Designing a minibinder against a DUF3263 domain-containing protein

Our target is a DUF3263 domain-containing protein from Mycobacteriales.

Target sequence: MTIETPHRLQTGHDQISSSQTASVASHQDLIAYALRWIDHGGGPAAEIYTRFSMTAQEYFTALATHLESDPPSHVHPSVVDRMKGVARKRLWLVS

Starting binder: MDEDDIEAAFLRYLREIARKVVRTGNVELFYELAGDDDDTREALIEALEQDDDSDRIIRRLLKR

Modelled complex:
């Protein structure tokens, strides 16, 4: 049993982690929403609250943080820069 | 939300930006925030042109 395929293990491995159980939106969900609204100012605060349980301030802060530290590899850099610009404007509006 | 609601939300957003620029008088900060987004700048100018109080703001923005 010791080596029951440890190096060719194709498990539908554990999906249970303490950070997975919350209704917390994944980073991909935040980015997908931002892409949908990129040409229209980032989306209305009411919808952001309904979808993510976040205020606009919380959502755009989280979005900007991720775009700075771990930008999505599937998105062109110019589009990432535009998403950052939208987030900065929205955070300025609520300041 | 349908496409008409999306456009309305966008115009509302642009009006909020314009309103804050007027209230603070901080034209330079607006240029810094919008300077790399020509589409947002143009749409903002259109929204300000629909607002009766926006003529002074537009002249300041265009004067640079």
């Amino acid at each position: 049993m010791t080596i029951e395929t440890p190096h060719r293990l194709q498990t539908g491995h554990d999906q249970i982690s303490s950070s997975q159980t919350a209704s917390v939106a994944s980073h991909q969900d935040l980015i997908a929403y931002a892409l949908r609204w990129i040409d229209h100012g980032g989306g209305p605060a009411a919808e952001i609250y309904t979808r993510f349980s976040m205020t606009a301030q919380e959502y755009f802060t989280a979005l900007a943080t991720h775009l700075e530290s771990d930008p999505p590899s599937h998105v062109h850099p110019s589009v990432v820069d535009r998403m950052k610009g939208v987030a900065r404007k929205r955070l300025w509006l609520v300041s | 939300m349908d496409e008409d609601d999306i456009e309305a939300a966008f115009l509302r957003y642009l009006r909020e930006i314009a309103r804050k620029v007027v209230r603070t008088g901080n034209v330079e900060l607006f240029y810094e925030l919008a300077g790399d987004d020509d589409d947002t700048r143009e749409a903002l100018i259109e929204a300000l042109e629909q607002d009766d109080d926006s003529d002074r703001i537009i002249r300041r923005l265009l004067k640079r």

Every structure and binding outcome here is a computed prediction, with no measurement behind it.

1. We begin with E16M, in the binder's first helix. My guess is that it leaves predicted binding about unchanged. Glutamate and methionine both rest against the target's Leu93, which suggests that this contact does not need the charge. The starting design remains our incumbent, the best so far.

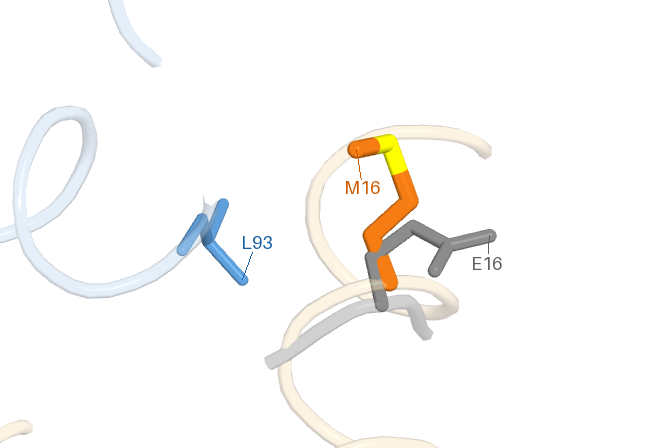
E16M beside the target's Leu93, with the old side chain in gray, the new one in orange and the target in blue. Throughout, dashed lines are the polar contacts of just the one model drawn; the text follows the consensus of the predictions, so the two can differ.

2. M1L, in the binder's opening loop, likely has little effect on modelled complex formation. Methionine touches the target's Trp37 and Pro44, whereas the shorter, branched leucine reaches only Trp37. The proline contact seems dispensable, but nothing is gained, so Met1 stays.

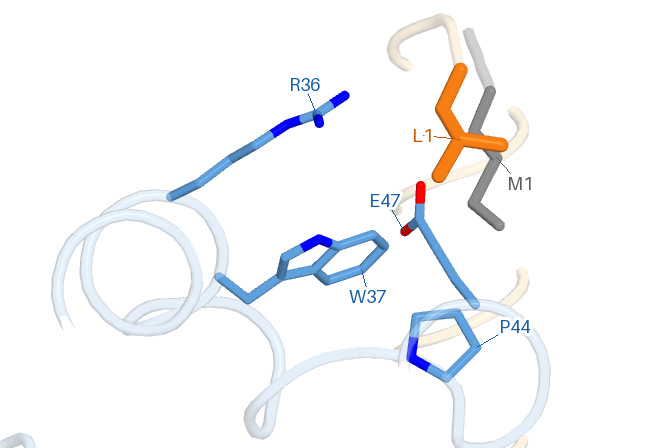
M1L with the target's Arg36, Trp37, Pro44 and Glu47.

3. Incorporating K20R in the first helix is predicted to reduce affinity sharply. Lys20 lies against the target's Trp92 and Leu93, hydrogen-bonding to the backbone of Trp92 and Ser95 and making a further bond with Ser95. With arginine, the binder cannot be placed reliably. The charge is the same, so perhaps the broad guanidinium group fits poorly where lysine's compact tip sits.

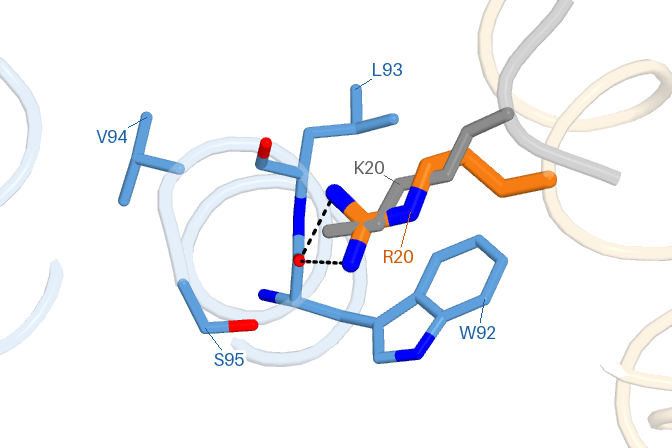
K20R with the target's Trp92, Leu93, Val94 and Ser95.

4. The F10E variant, also altered in the first helix, is expected to bind less tightly than the incumbent. Glutamate keeps phenylalanine's contact with the target's His40 and adds a hydrogen bond to it, while the binder's Glu16 loses touch with the target's Leu93. I infer that the new bond does not repay the loss of an aromatic surface.

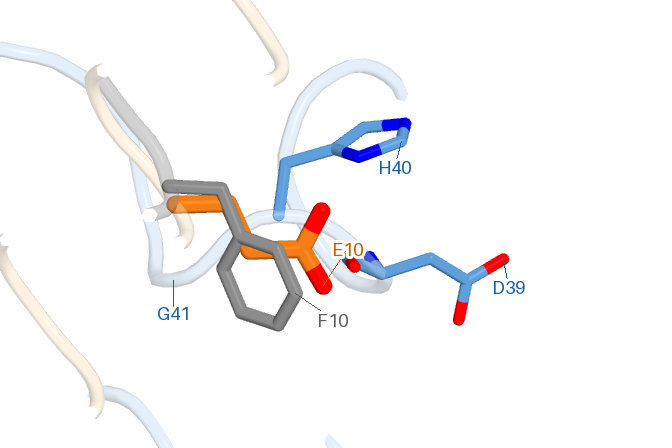
F10E with the target's Asp39, His40 and Gly41.

5. Next comes I17M in the same helix, and my guess is that it strengthens predicted binding. Isoleucine contacts the target's Trp92 and Leu93; methionine keeps both and also reaches Lys89. The binder's Lys20 gains a hydrogen bond to the Leu93 backbone as well. A longer, more flexible side chain may settle better into this patch, and this design becomes the incumbent.

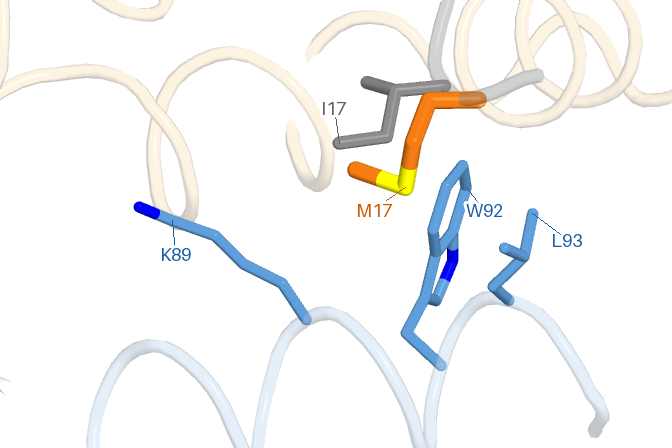
I17M with the target's Lys89, Trp92 and Leu93.

6. I6P likely disfavors complex formation, and the predicted loss is large. Early in the first helix, Ile6 nestles against the target's Trp37 and His40, but the proline variant finds no dependable binding arrangement. Proline offers less nonpolar reach and constrains the backbone, and either could matter.

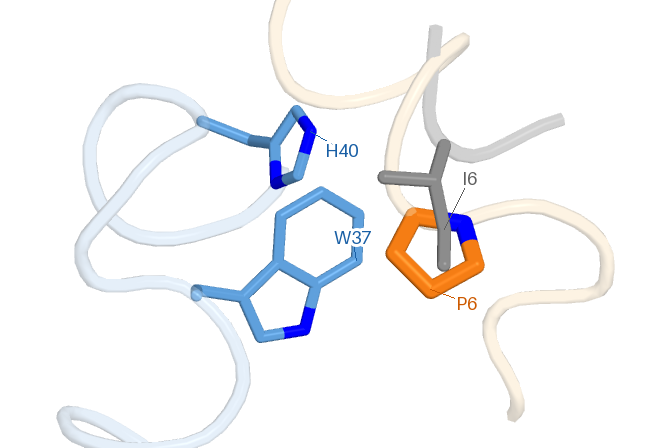
I6P laid onto the earlier design's pose, with the target's Trp37 and His40.

7. Incorporating Y13F will, by prediction, greatly reduce affinity. From the middle of the first helix, Tyr13 meets the target's Gly41, Arg90 and Leu93; with phenylalanine, the binder's position becomes uncertain. Only the hydroxyl is removed, so it appears important, although no hydrogen bond is seen that would explain why.

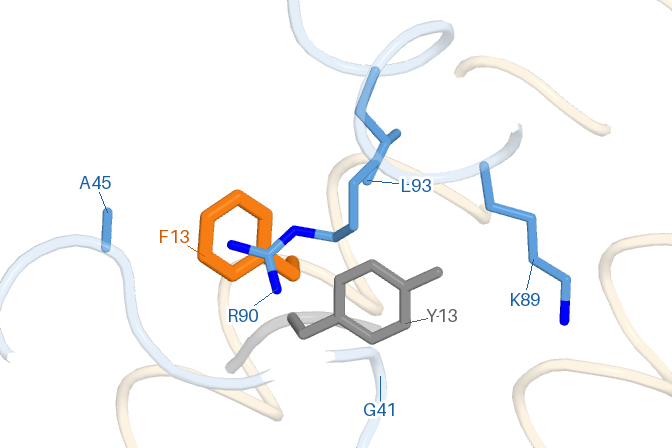
Y13F with target residues including Gly41, Arg90 and Leu93.

8. The F10S variant should bind far less tightly than the incumbent in the model. The ring that lay against the target's His40 is gone, and no convincing complex emerges. As with glutamate, a polar side chain seems a poor replacement for an aromatic one here.

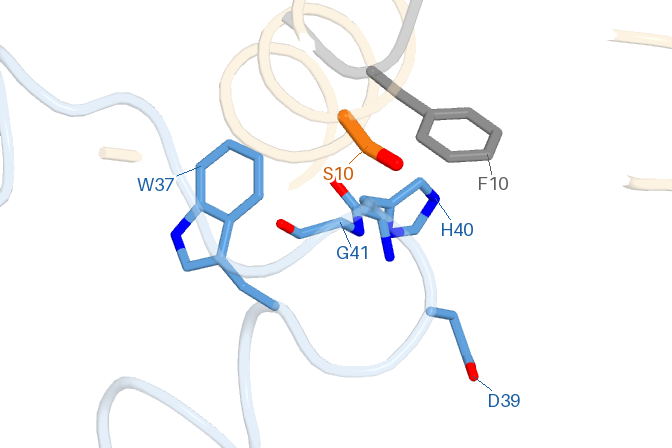
F10S laid onto the earlier design's pose, with the target's Trp37, Asp39, His40 and Gly41.

9. For F10Y, my guess is that predicted binding strengthens. Tyrosine preserves the ring contact with the target's His40, consistent with the aromatic preference suggested by glutamate and serine. The contacts do not explain its advantage over phenylalanine, and the binder's Lys20 even loses a hydrogen bond to the target's Ser95. Tyr10 joins Met17 in the incumbent.

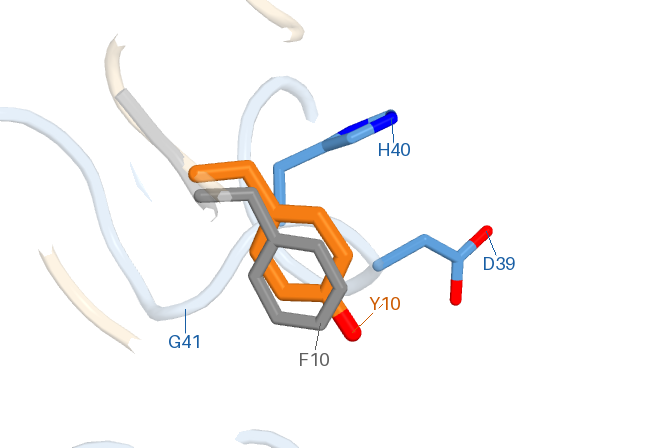
F10Y with the target's Asp39, His40 and Gly41.

10. E32A, in the second helix, likely disfavors modelled complex formation by a wide margin. Glu32 forms salt bridges with the target's Arg88 and Lys89, and with alanine there is no trustworthy placement of the binder. Removing the negative partner of this basic patch is a plausible cause.

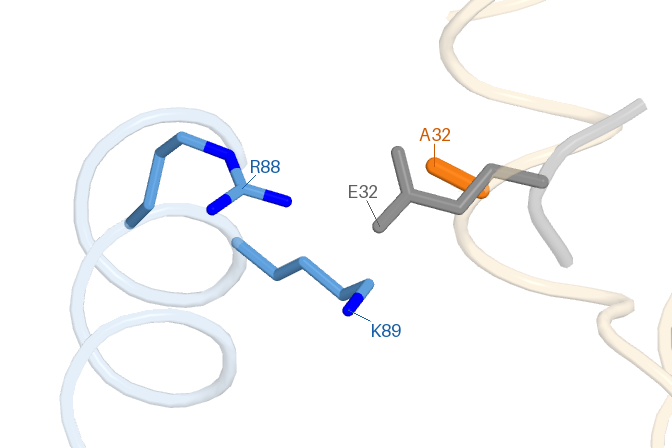
E32A laid onto the earlier design's pose, with the target's Arg88 and Lys89.

11. Incorporating N26V is expected to cut affinity severely. Asn26, in the loop between the first two helices, only grazes the target's Trp92, yet with valine the binding geometry is unresolved. So light a contact hardly explains this. Possibly the loop needs a turn that asparagine adopts easily and branched valine resists.

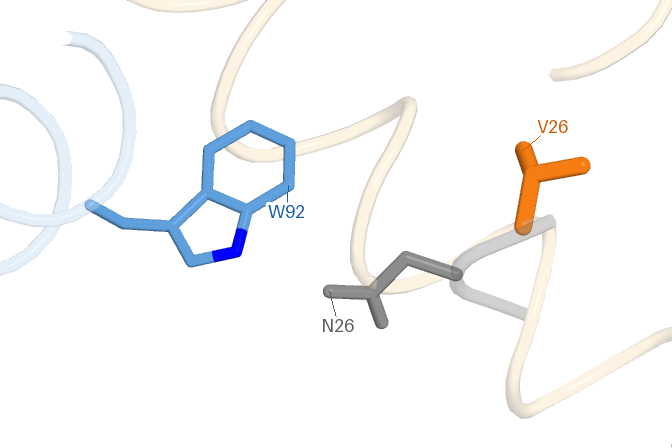
N26V laid onto the earlier design's pose, with the target's Trp92.

12. The E16P variant is predicted to bind much less tightly than the incumbent. Glu16 now just brushes the target's Leu93, and proline leaves the complex poorly defined. Since methionine is tolerated here in step 1, I suspect the backbone: proline lacks the amide hydrogen that a helix needs along its middle.

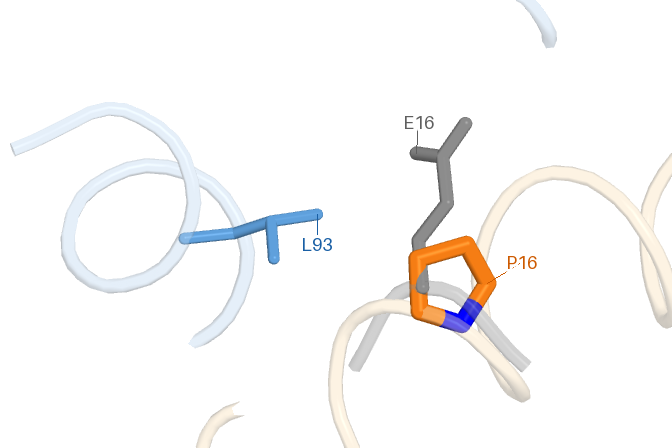
E16P with the target's Leu93.

13. With E32F, my guess is that computed binding weakens greatly. Phenylalanine cannot replace glutamate's salt bridges to the target's Arg88 and Lys89, and the binder has no clear seat. Small and large nonpolar residues both fare badly here, which points to charge rather than size.

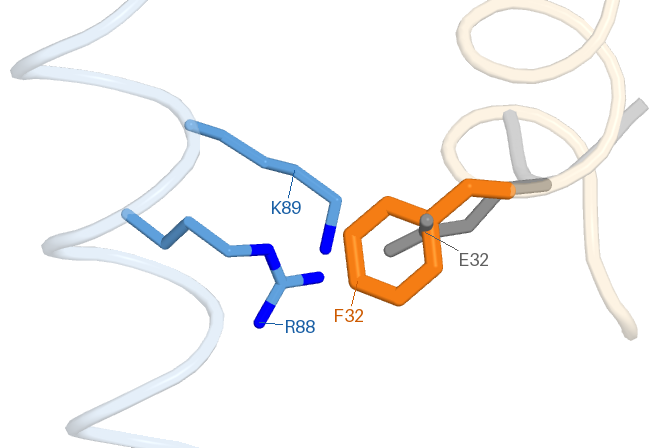
E32F laid onto the earlier design's pose, with the target's Arg88 and Lys89.

14. L29K, in the second helix, likely favors complex formation in the model. Leucine contacts the target's Lys89 and Trp92, while lysine keeps only Trp92. Lysine can lay its carbon chain along an aromatic ring and leave its charge in water, but the contacts alone do not account for the gain. The incumbent now carries Tyr10, Met17 and Lys29.

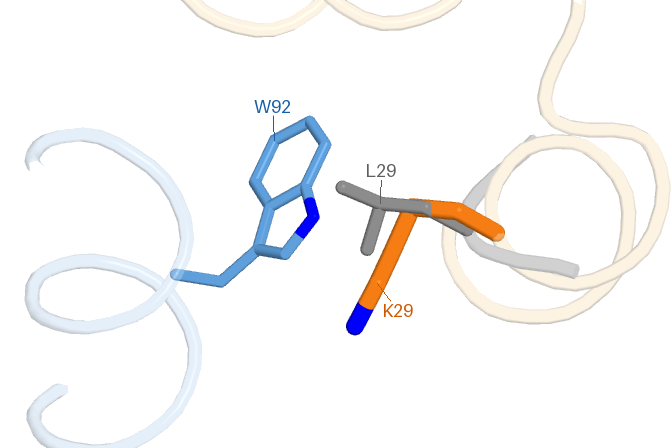
L29K with the target's Trp92, the old binder laid onto the new pose.

15. Incorporating I6P, this time into the updated incumbent, is predicted to reduce affinity. Proline retains isoleucine's contacts with the target's Trp37 and His40, but the binder's Met1 comes away from Trp37, perhaps because the start of the helix shifts. The penalty is milder than in step 6, though we cannot separate the roles of Tyr10 and Lys29 in that. Ile6 stays.

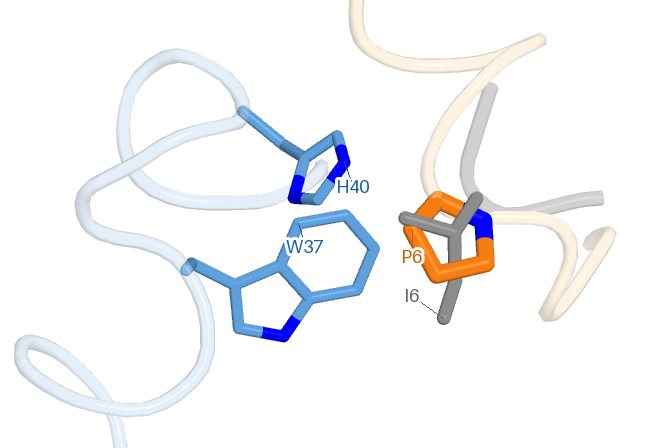
I6P with the target's Trp37 and His40.

16. The A9G variant should, as modelled, bind far less tightly than the incumbent. In the first helix, Ala9 sets its methyl group against the target's Trp37, whereas glycine makes no lasting contact with the target. Glycine also tends to loosen helices, so both packing and stability may suffer.

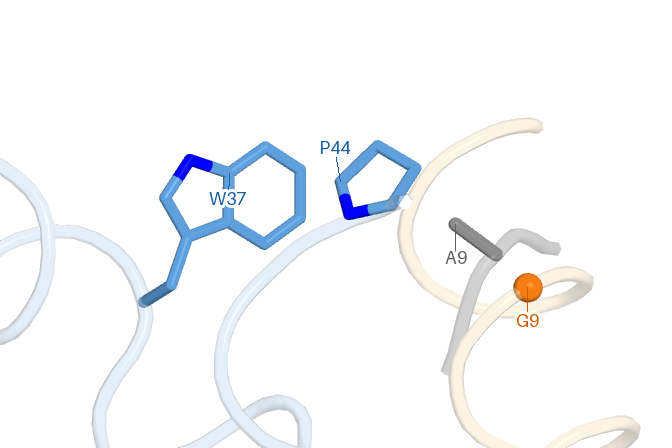
A9G with the target's Trp37 and Pro44.

17. For L44W, in the third helix, my guess is that predicted binding weakens greatly. Neither leucine nor tryptophan consistently touches the target, but the binder's Asp36 loses its salt bridge to the target's Lys89. The bulky ring may disturb how the binder's own helices fit together, reshaping the interface from a distance. Leu44 stays.

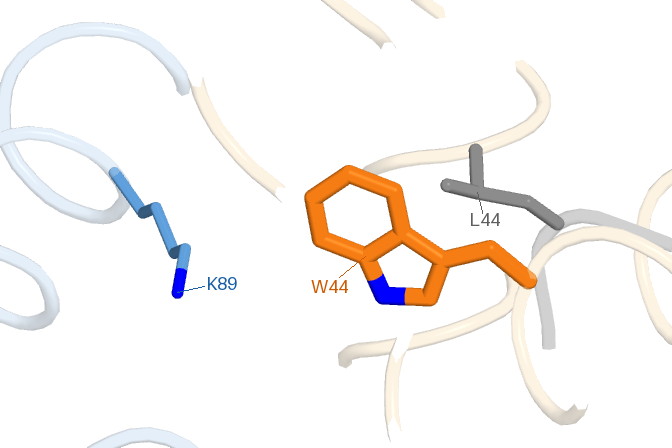
L44W with the target's Lys89, the old binder laid onto the new pose.

The best design overall comes from step 14. It combines F10Y, I17M and L29K, has a confidently modelled interface, and is predicted to bind far better than the starting binder.

Final binder: MDEDDIEAAYLRYLREMARKVVRTGNVEKFYELAGDDDDTREALIEALEQDDDSDRIIRRLLKR

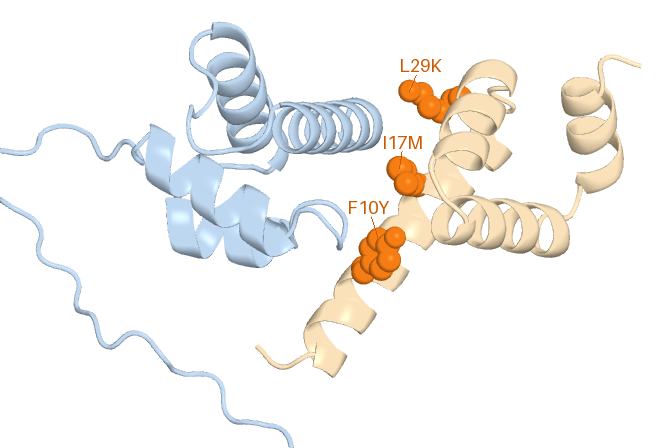
The whole final complex, with the target pale blue, the binder pale orange and the side chains changed by F10Y, I17M and L29K as orange spheres.

So what does this target want? The predictions favor a binder whose first helix spans two patches. Against the target's Trp37 and His40, they favor nonpolar Ile6 and Ala9 and an aromatic ring at position 10, with tyrosine the best of those tried. Toward the target's Arg90, Trp92 and Leu93, they favor Tyr13 with its hydroxyl, a flexible Met17, and Lys20 reaching the target's backbone. Binder positions 1 and 16 are more forgiving, accepting leucine and methionine respectively.

On the second helix, the predictions prefer lysine to leucine at position 29, beside the target's Trp92, and favor acidic residues near the target's Lys89. In the final complex, the binder's Leu33 rests against that lysine and Asp36 forms the salt bridge. The binder's Glu32 no longer appears among the final contacts, but both earlier substitutions there carry a heavy predicted cost.

The predictions argue against proline or glycine at the tested sites in the first helix, valine in place of the loop's Asn26, and tryptophan at position 44. They also warn that substitutions as conservative as K20R and Y13F can be very costly where the interface depends on a particular side chain.